Mutational analysis of a minibinder against DNA polymerase III subunit chi

A phenylalanine set in a loop marks the site studied here on the chi subunit of DNA polymerase III from Pacificimonas. Beside it lies a helix bearing a tryptophan and two acidic residues. Nothing has been assayed: all structures and all effects on binding are model predictions.

Target sequence: MDVGFYHCTRSSPETVVPQLAEKAMAANYRLLVRVAGPEEAGRLDELLWNYRADSFLPHGVAGVGDEDARQPLLISTDFSPVNDATLAISMSQGLPFGEAKFDRVLLLFDGSDEEETRRARGHWRAVAEREDVSRTYWQQMERGWSKSA

Starting binder, 66 residues: MAKVFARRQGNVLRARVEKDGKTVDVRVTGPLSNKTFAKLAVKMLEDDFPNAGQFEELILEELRRQ

A model of the two together, with the target as the first chain:
């Protein structure tokens, strides 16, 4: 499992998600985006809908209707890949340690938030102790991301 | 195989078709019925897909699931 740590210093993690989702979908991933709760899910639903006029990002919110399994991107409050997601984007400062298996996890954290930064550093150290996990650190740039570790 | 998505939110209708390694998105804003949008979407898709008429009913089905 590959874990990318995305240090957001120029924009909020929430505003970064559509760009990362577009790239991952173009690479034929099915996605799960883990958010902290229903308020965050509603905001992300709107952001994905309005992302760009020439980029429709099909998605759903888990538990809304009975189409969860069909969604190429599922917004959820847990890491349950009911849509067969193989890539997870974590906005809730957690990683899927347990029964959920992903090929890739993108952990987004707000560099202006001391608590998010501290938790991300803790996760960075914890992941290093796992033989089944590789980690990469990405620094936000004016355009895109730069690998710094 | 083709993957077809469609969604309406207010006066905005969007559809996406993924086929043969191509992805094409269409968007229309206005007080359109689902039927009118599906026909218009097919016409917009014809530039990229030779038998875009096949997508009309699939777009309608996707809009009905909402």
């Amino acid at each position: 499992m590959d874990v990318g740590f995305y240090h957001c210093t120029r924009s909020s993690p929430e505003t970064v998600v559509p760009q990362l989702a577009e790239k991952a979908m173009a690479a034929n991933y099915r996605l799960l985006v883990r958010v902290a709760g229903p308020e965050e899910a509603g905001r992300l639903d709107e952001l994905l809908w309005n992302y760009r006029a020439d980029s429709f990002l099909p998605h759903g919110v888990a538990g809304v209707g009975d189409e969860d399994a069909r969604q190429p991107l599922l917004i959820s409050t847990d890491f349950s890949p009911v849509n067969d997601a193989t890539l997870a984007i974590s906005m809730s400062q957690g990683l899927p340690f347990g029964e959920a298996k992903f090929d890739r996890v993108l952990l987004l954290f707000d560099g202006s938030d001391e608590e998010e930064t501290r938790r991300a550093r803790g996760h960075w150290r914890a992941v290093a102790e796992r033989e089944d996990v590789s980690r990469t650190y990405w620094q936000q740039m004016e355009r895109g991301w730069s690998k710094s570790a | 195989m083709a993957k077809v998505f469609a969604r309406r939110q207010g006066n905005v209708l969007r559809a996406r078709v993924e086929k043969d390694g191509k992805t094409v998105d269409v968007r229309v804003t206005g007080p359109l019925s689902n039927k009118t949008f599906a026909k218009l979407a097919v016409k917009m898709l014809e530039d990229d897909f030779p038998n875009a008429g096949q997508f009309e009913e699939l777009i309608l089905e996707e809009l009905r699931r909402q």

The binder presents three strands to the site. Its Arg7, Arg14, Arg16 and Asp25 surround the target's loop phenylalanine, Phe56, while its Arg7, Gln9, Val12 and Arg14 rest on the target's Trp49, near Asp45 and Glu46. From its second helix, Glu62 and Arg65 form salt bridges with target Arg70 and Glu67, respectively. All mutations are in the binder, and each mutant is built on and compared with the baseline, the best design up to that point.

(1) Once p.Arg7Gln, p.Gln9Arg, p.Asp25Ile and p.Arg27Lys are made, the binder is predicted to grip the target far more tightly than the starting design does. On the first strand, Arg9 gives up the glutamine's hydrogen bond to target Glu46 but takes over the Asp45 salt bridge from position 7. Gln7 hydrogen-bonds to target Gln71 and the His59 backbone. On the third strand, Ile25 replaces a charge beside target Phe56 with hydrocarbon, plausibly a better neighbour for the ring, and Lys27 bonds to the Ala53 backbone. The four share the credit and form the new baseline.

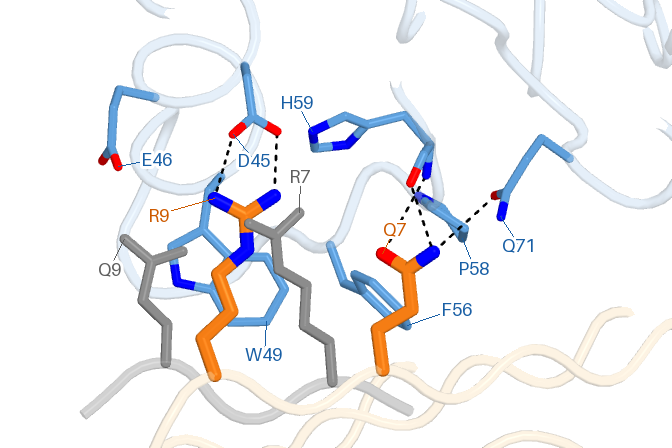
Positions of p.Arg7Gln and p.Gln9Arg, with old side chains gray, new ones orange, and target residues including Asp45, Trp49 and His59 blue. Throughout, dashed lines are the polar contacts of just the one model drawn; only those that persist from model to model count as bonds in the text.

(2) The predicted effect of p.Arg16Phe with p.Lys27Val on binding is strongly negative. On the second strand, Phe16 still packs against target Phe56 and Pro58, but cannot donate the arginine's hydrogen bond to the Phe56 backbone. Val27 exchanges the bond to target Ala53 for contact with Asp54, and binder Gln7 loses its bond to His59. Packing alone may be a poor substitute for these polar attachments.

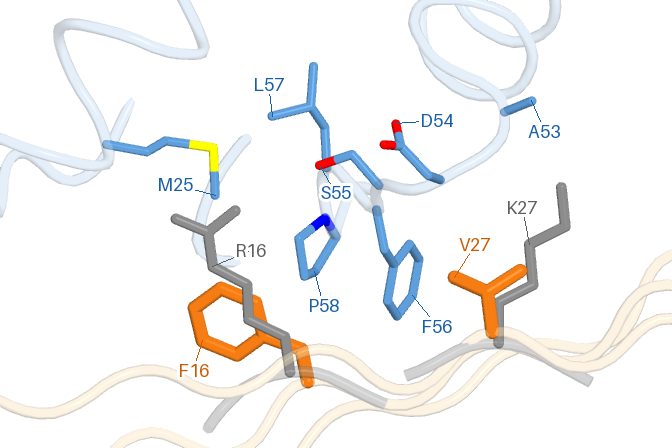
p.Arg16Phe and p.Lys27Val beside target Ala53, Asp54, Phe56 and Pro58.

(3) If the binder takes on p.Gln7Arg and p.Arg9Lys, its engagement with the target will likely be impaired. Arg7 lies on target Trp49 and Phe56 without the glutamine's hydrogen bonds, while Lys9 pairs with Glu46 and leaves Asp45 and His59. Neither position now reaches Asp45, a possible cause of the decline.

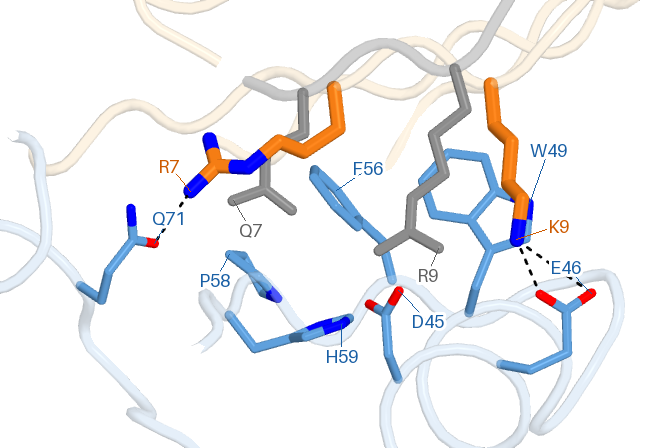
p.Gln7Arg and p.Arg9Lys with target Asp45, Glu46, Trp49 and His59.

(4) Modelling places p.Ala6Gly with p.Arg14Lys above the baseline. Lys14, on the second strand, keeps the arginine's packing on target Trp49 and Phe56 and its bond to the Trp49 backbone, and adds one to the Ser55 backbone. A compact ammonium group may fit well between these carbonyls. Position 6 only grazes Phe56 either way, so its contribution is unclear. Both mutations are carried forward.

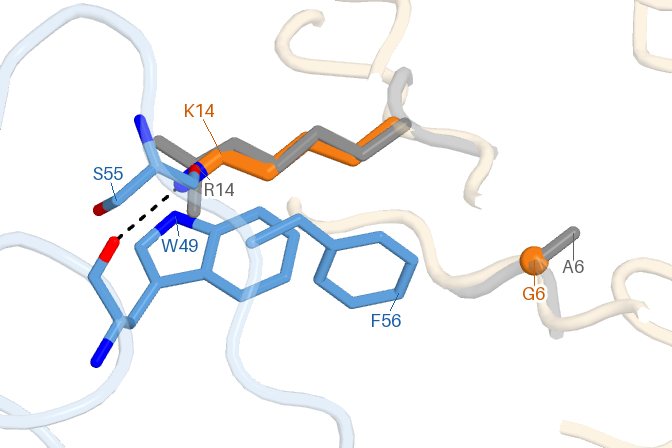
p.Arg14Lys and p.Ala6Gly near target Trp49, Ser55 and Phe56.

(5) The variant bearing p.Val12Tyr and p.Lys14Tyr is expected to engage the target far less strongly than the baseline. No reliable complex emerges. Both original side chains rest on target Trp49, so two bulky rings could crowd it while also displacing the lysine's backbone bonds.

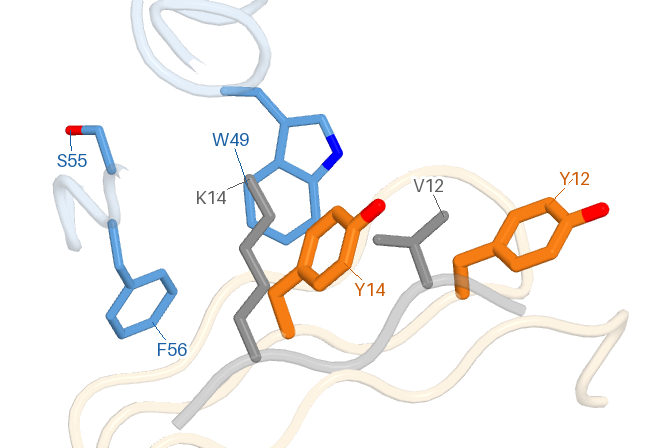
p.Lys14Tyr and p.Val12Tyr with target Trp49, Ser55 and Phe56.

(6) With p.Arg9Glu, p.Lys14Arg, p.Asp47Asn and p.Arg65Lys in place, the modelled grip is much looser, and the binder's placement is uncertain. In the baseline, Arg9 pairs with both Asp45 and Glu46 of the target, which a glutamate would tend to repel. That is the likeliest cause, since earlier designs accommodate Arg14, binder Asp47 has no lasting contact, and position 65 keeps its charge.

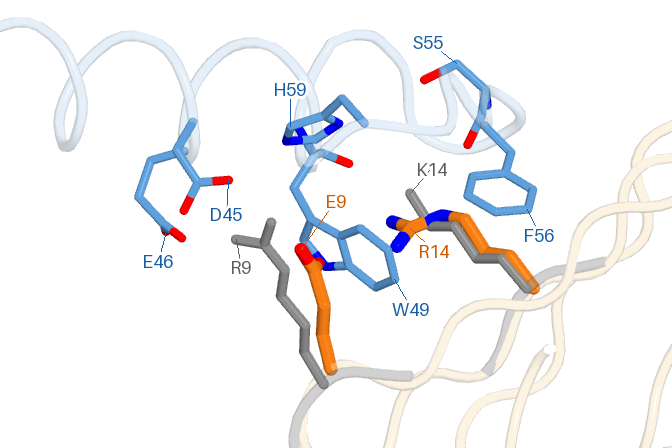
p.Arg9Glu and p.Lys14Arg laid onto the earlier pose, near target Asp45, Glu46, Trp49 and Phe56.

(7) The computed effect of p.Gly6Trp and p.Glu18Ser on binding is markedly negative. Trp6 hardly meets target Phe56, and position 18 remains off the interface. Elsewhere, binder Phe5 loses contact with Phe56, and binder Arg65 with Glu67. An indirect disturbance of the sheet is conceivable, but the mutated residues' own contacts offer no explanation.

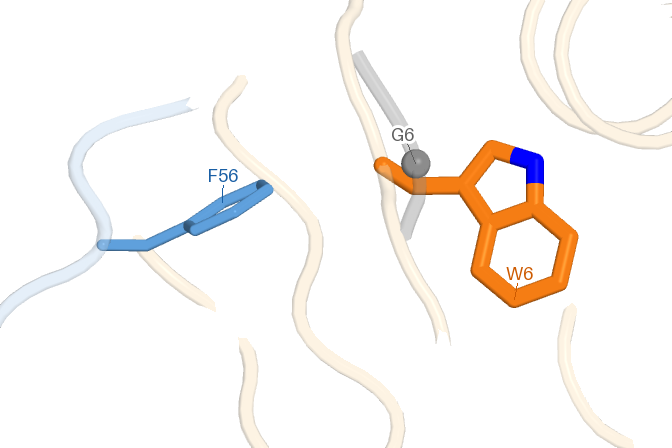
p.Gly6Trp and target Phe56.

(8) Should the binder acquire p.Arg8Tyr and p.Arg16Phe, its engagement will likely be severely impaired. The model finds no dependable binding position. Arg8 only brushes target Trp49, whereas Arg16 bonds to the Phe56 backbone. Phe16 also features in mutant 2, which suggests that this bond matters, although neither mutant isolates it.

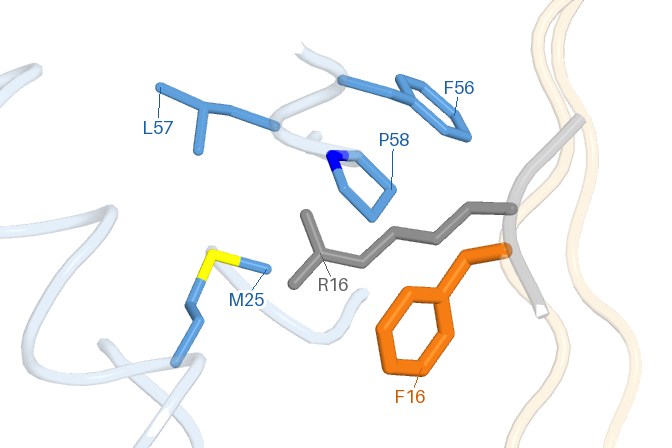
p.Arg16Phe with target Met25, Phe56, Leu57 and Pro58.

(9) The prediction for p.Arg9Ile with p.Arg65Lys falls far below the baseline, with no convincing docked arrangement. Isoleucine could offer hydrocarbon to target Trp49, but nothing to Asp45, Glu46 or His59. This loss seems more consequential than the conservative change beside target Arg70, though Lys65, shared with mutant 6, cannot be cleared.

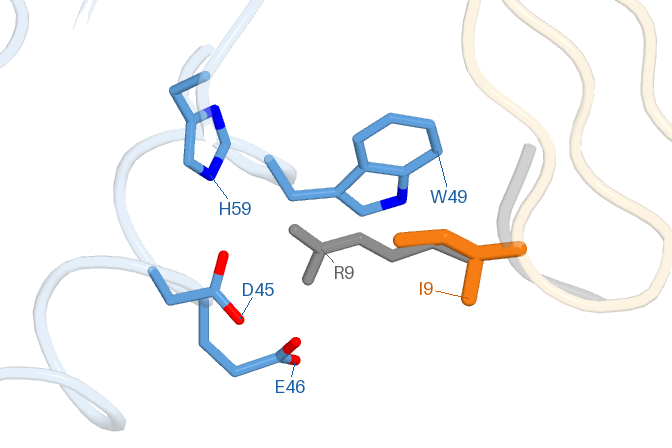
p.Arg9Ile laid onto the earlier pose, with target Asp45, Glu46, Trp49 and His59.

(10) A variant combining p.Lys14Trp, p.Arg16Tyr, p.Ile25Val and p.Lys27Val is predicted to bind far less strongly. Its orientation on the target is unresolved. The mutations remove the basic side chains that bond to the target backbone at Trp49, Ala53, Ser55 and Phe56, and shorten a residue packed on the loop. Aromatic bulk apparently does not compensate.

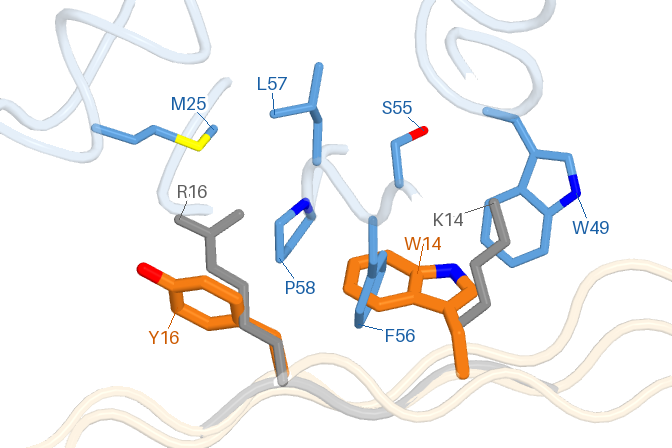
p.Lys14Trp and p.Arg16Tyr laid onto the earlier pose, around target Trp49, Ser55, Phe56 and Pro58.

(11) Once p.Gly6Val and p.Val12Phe are made, the binder is expected to hold the target more loosely. Despite its size, Phe12 scarcely reaches target Trp49, on which the valine packs. Val6 adds no substantial contact, and binder Phe5 leaves target Phe56, as in mutant 7. Poorer packing on both rings may explain the result.

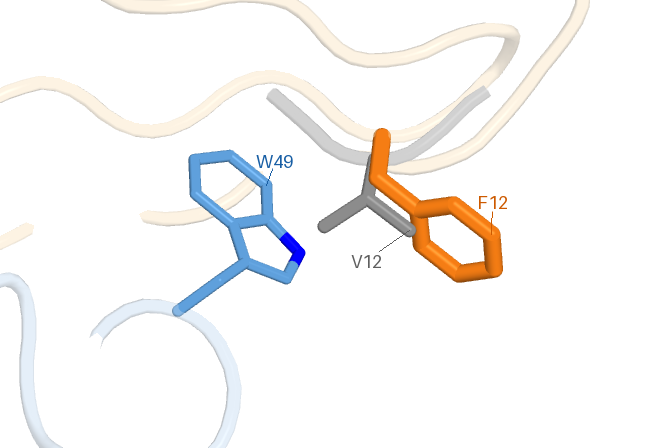
p.Val12Phe and target Trp49.

(12) The modelled effect of p.Arg9Ala and p.Lys14Gln is strongly negative, leaving no trustworthy complex. Alanine cannot reach the target's Asp45 or Glu46. Glutamine can still donate hydrogen bonds, but is shorter than lysine and uncharged, so it may hold the backbone at target Trp49 and Ser55 less well.

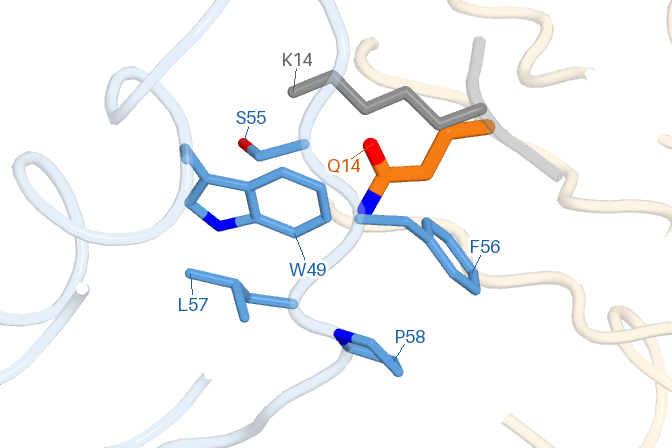
p.Lys14Gln with target Trp49, Ser55 and Phe56.

(13) If p.Gln7Trp, p.Arg9Tyr, p.Lys14Arg and p.Lys19Ala are introduced, engagement will likely be greatly impaired. The binder again lacks a well-defined position. Lys19 has no regular target partner, but the new first-strand rings replace Gln7, bonded to the target's His59 backbone, and Arg9, paired with its acids. Crowding and lost charge pairing are both plausible.

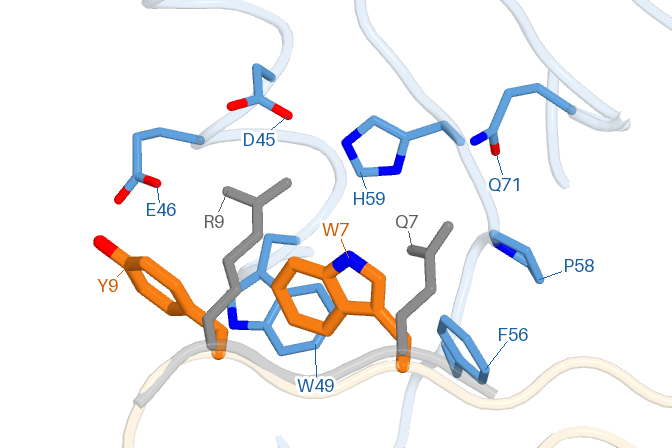
p.Arg9Tyr and p.Gln7Trp laid onto the earlier pose, near target Asp45, Trp49, Phe56 and His59.

(14) Computation places p.Ala15Met with p.Thr36Glu below the baseline. Position 15 only skims target Phe56 with either side chain, and position 36, in the first helix, stays clear of the target. The contacts do not account for the decline.

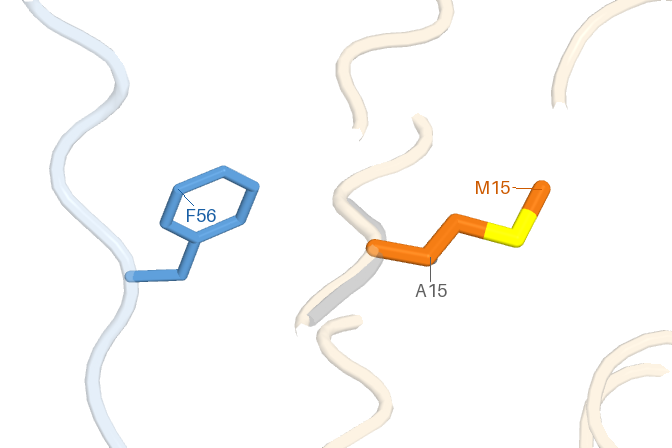
p.Ala15Met and target Phe56.

(15) The variant carrying p.Gly6Ala, p.Gln7Tyr, p.Arg9Lys and p.Arg65Met is expected to engage the target much less strongly. No credible pose is obtained. Ala6 is present in earlier baselines, but Tyr7 puts a ring where glutamine bonds to target His59, and Met65 alters the contact with Glu67 and Arg70. As with mutant 3, lysine may be an inadequate replacement for Arg9.

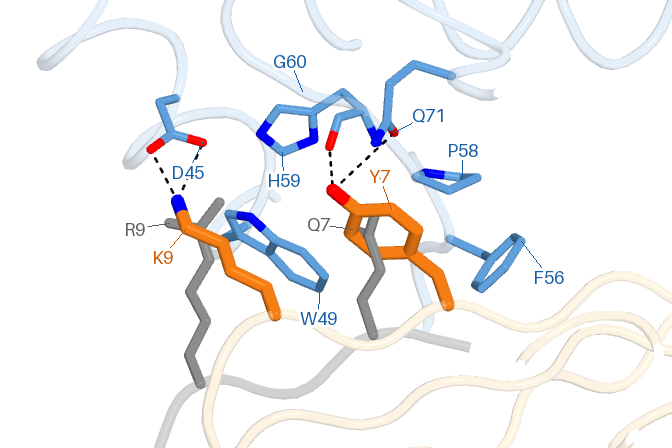
p.Gln7Tyr and p.Arg9Lys with target Asp45, Trp49, Phe56 and His59.

(16) After p.Lys3Arg and p.Glu62Leu, the predicted grip is far looser. Position 3, early in the first strand, moves its hydrogen bond from target Asn28 to the backbone of target Met25. Leu62 forfeits the salt bridge to target Arg70, and binder Arg65 comes away from Glu67 and Arg70. Glu62 may therefore secure the second helix, partly by offsetting the repulsion between the two arginines.

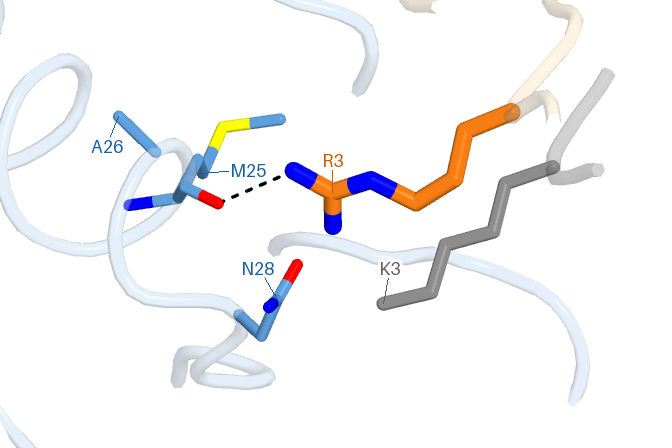
p.Lys3Arg with target Met25, Ala26 and Asn28.

(17) The expected effect of p.Lys3Asn and p.Ala15Ser on binding is sharply negative. The shorter Asn3 loses the bond to target Asn28, while Ser15 remains marginal to Phe56. Binder Arg9 also parts from target Glu46, and binder Arg65 from Glu67. These scattered losses only partly explain so large a change.

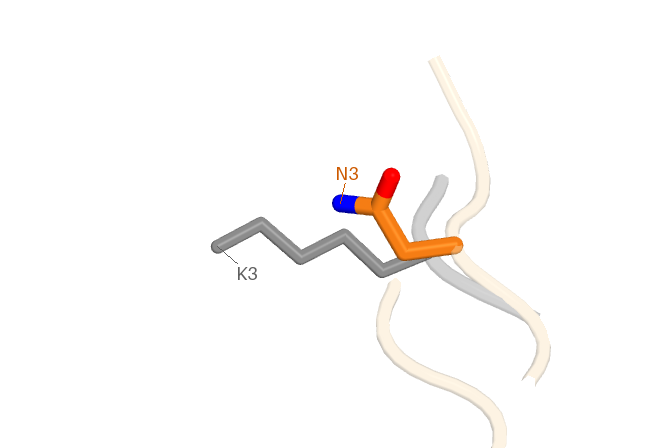
p.Lys3Asn, with the old binder laid onto the new pose and no target residue close enough to draw.

(18) If the binder takes on p.Gln7Arg and p.Lys27Val, its engagement will likely be enhanced. Arg7 preserves the glutamine's packing on target Trp49 and Phe56 and, unlike in mutant 3, its bond to the His59 backbone. Val27 trades the bond to target Ala53 for packing on Asp54. Binder Lys14 gains contact with target Ser55 as Ile25 loses it, and Arg9 releases His59. Each mutation appears earlier in an unfavourable combination, suggesting that those declines arise from the accompanying mutations or the background. Both join the baseline.

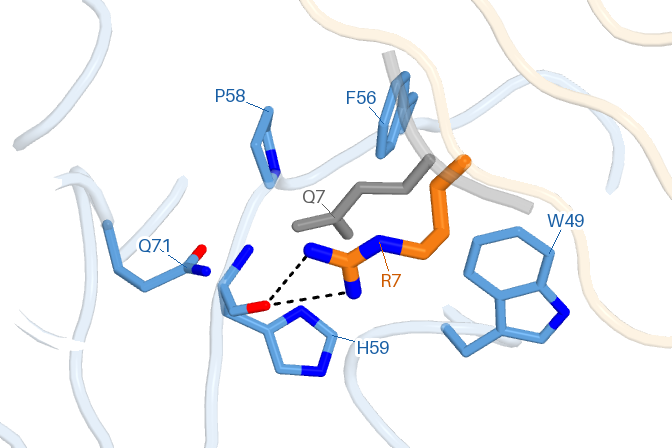
p.Gln7Arg with target Trp49, Phe56, Pro58, His59 and Gln71.

(19) Modelling puts the combination of p.Arg8Leu, p.Ile25Met, p.Val27Thr and p.Arg65Gln far below the baseline. Met25 spreads over target Asp54, Ser55 and Phe56, but the more polar Thr27 leaves Asp54, and binder Lys14 stops packing on Ser55. Leu8 is off the interface. Gln65 removes the like charge beside target Arg70, along with most of the packing there. Broader contact at one position seemingly fails to repay these losses.

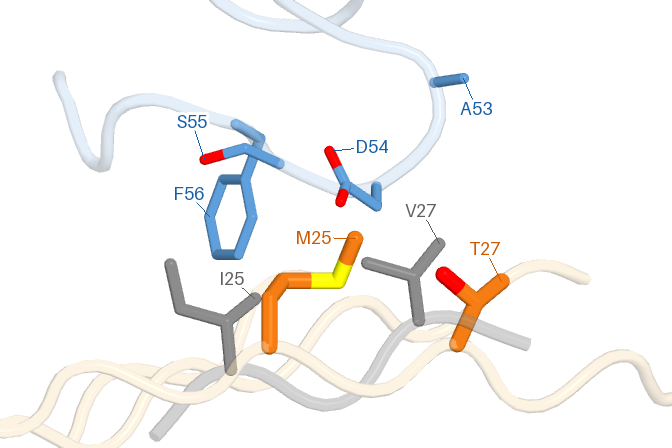
p.Ile25Met and p.Val27Thr with target Ala53, Asp54, Ser55 and Phe56.

Mutant 18 is thus the best design overall, with a confidently modelled interface and predicted binding far better than at the start. Its net mutations are p.Ala6Gly, p.Gln9Arg, p.Arg14Lys, p.Asp25Ile and p.Arg27Val, position 7 having returned to arginine.

Final binder: MAKVFGRRRGNVLKARVEKDGKTVIVVVTGPLSNKTFAKLAVKMLEDDFPNAGQFEELILEELRRQ

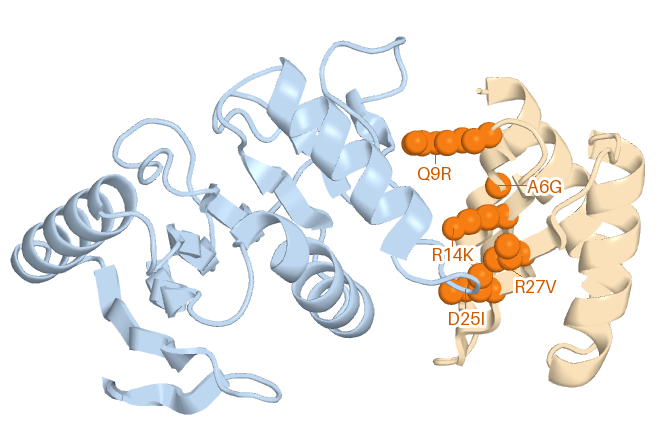
The final complex, with the target pale blue, the binder pale orange, and side chains that differ from the start as orange spheres.

Because every mutant combines mutations, preferences at single positions remain inferences. The predictions favor long, flexible side chains that lie across the target's Trp49 and Phe56 and end in a polar group. On the binder, these are Arg9 for the salt bridge to Asp45, arginine or glutamine at position 7 for the His59 backbone, Lys14 for the Trp49 and Ser55 backbone, and Arg16 for the Phe56 backbone.

Around this core, they favor nonpolar packing: binder Phe5 on target Phe56, Pro58 and Pro72, Val12 on Trp49, Ile25 on Phe56, and Val27 on Asp54. At the edges, they support keeping binder Lys3, along with Glu62 and Arg65 beside target Arg70. They disfavor new aromatic rings at binder positions 7, 9, 12, 14 and 16, an acidic or neutral replacement for Arg9, bulk at position 6, and the assumption that a residue with little target contact can be changed freely.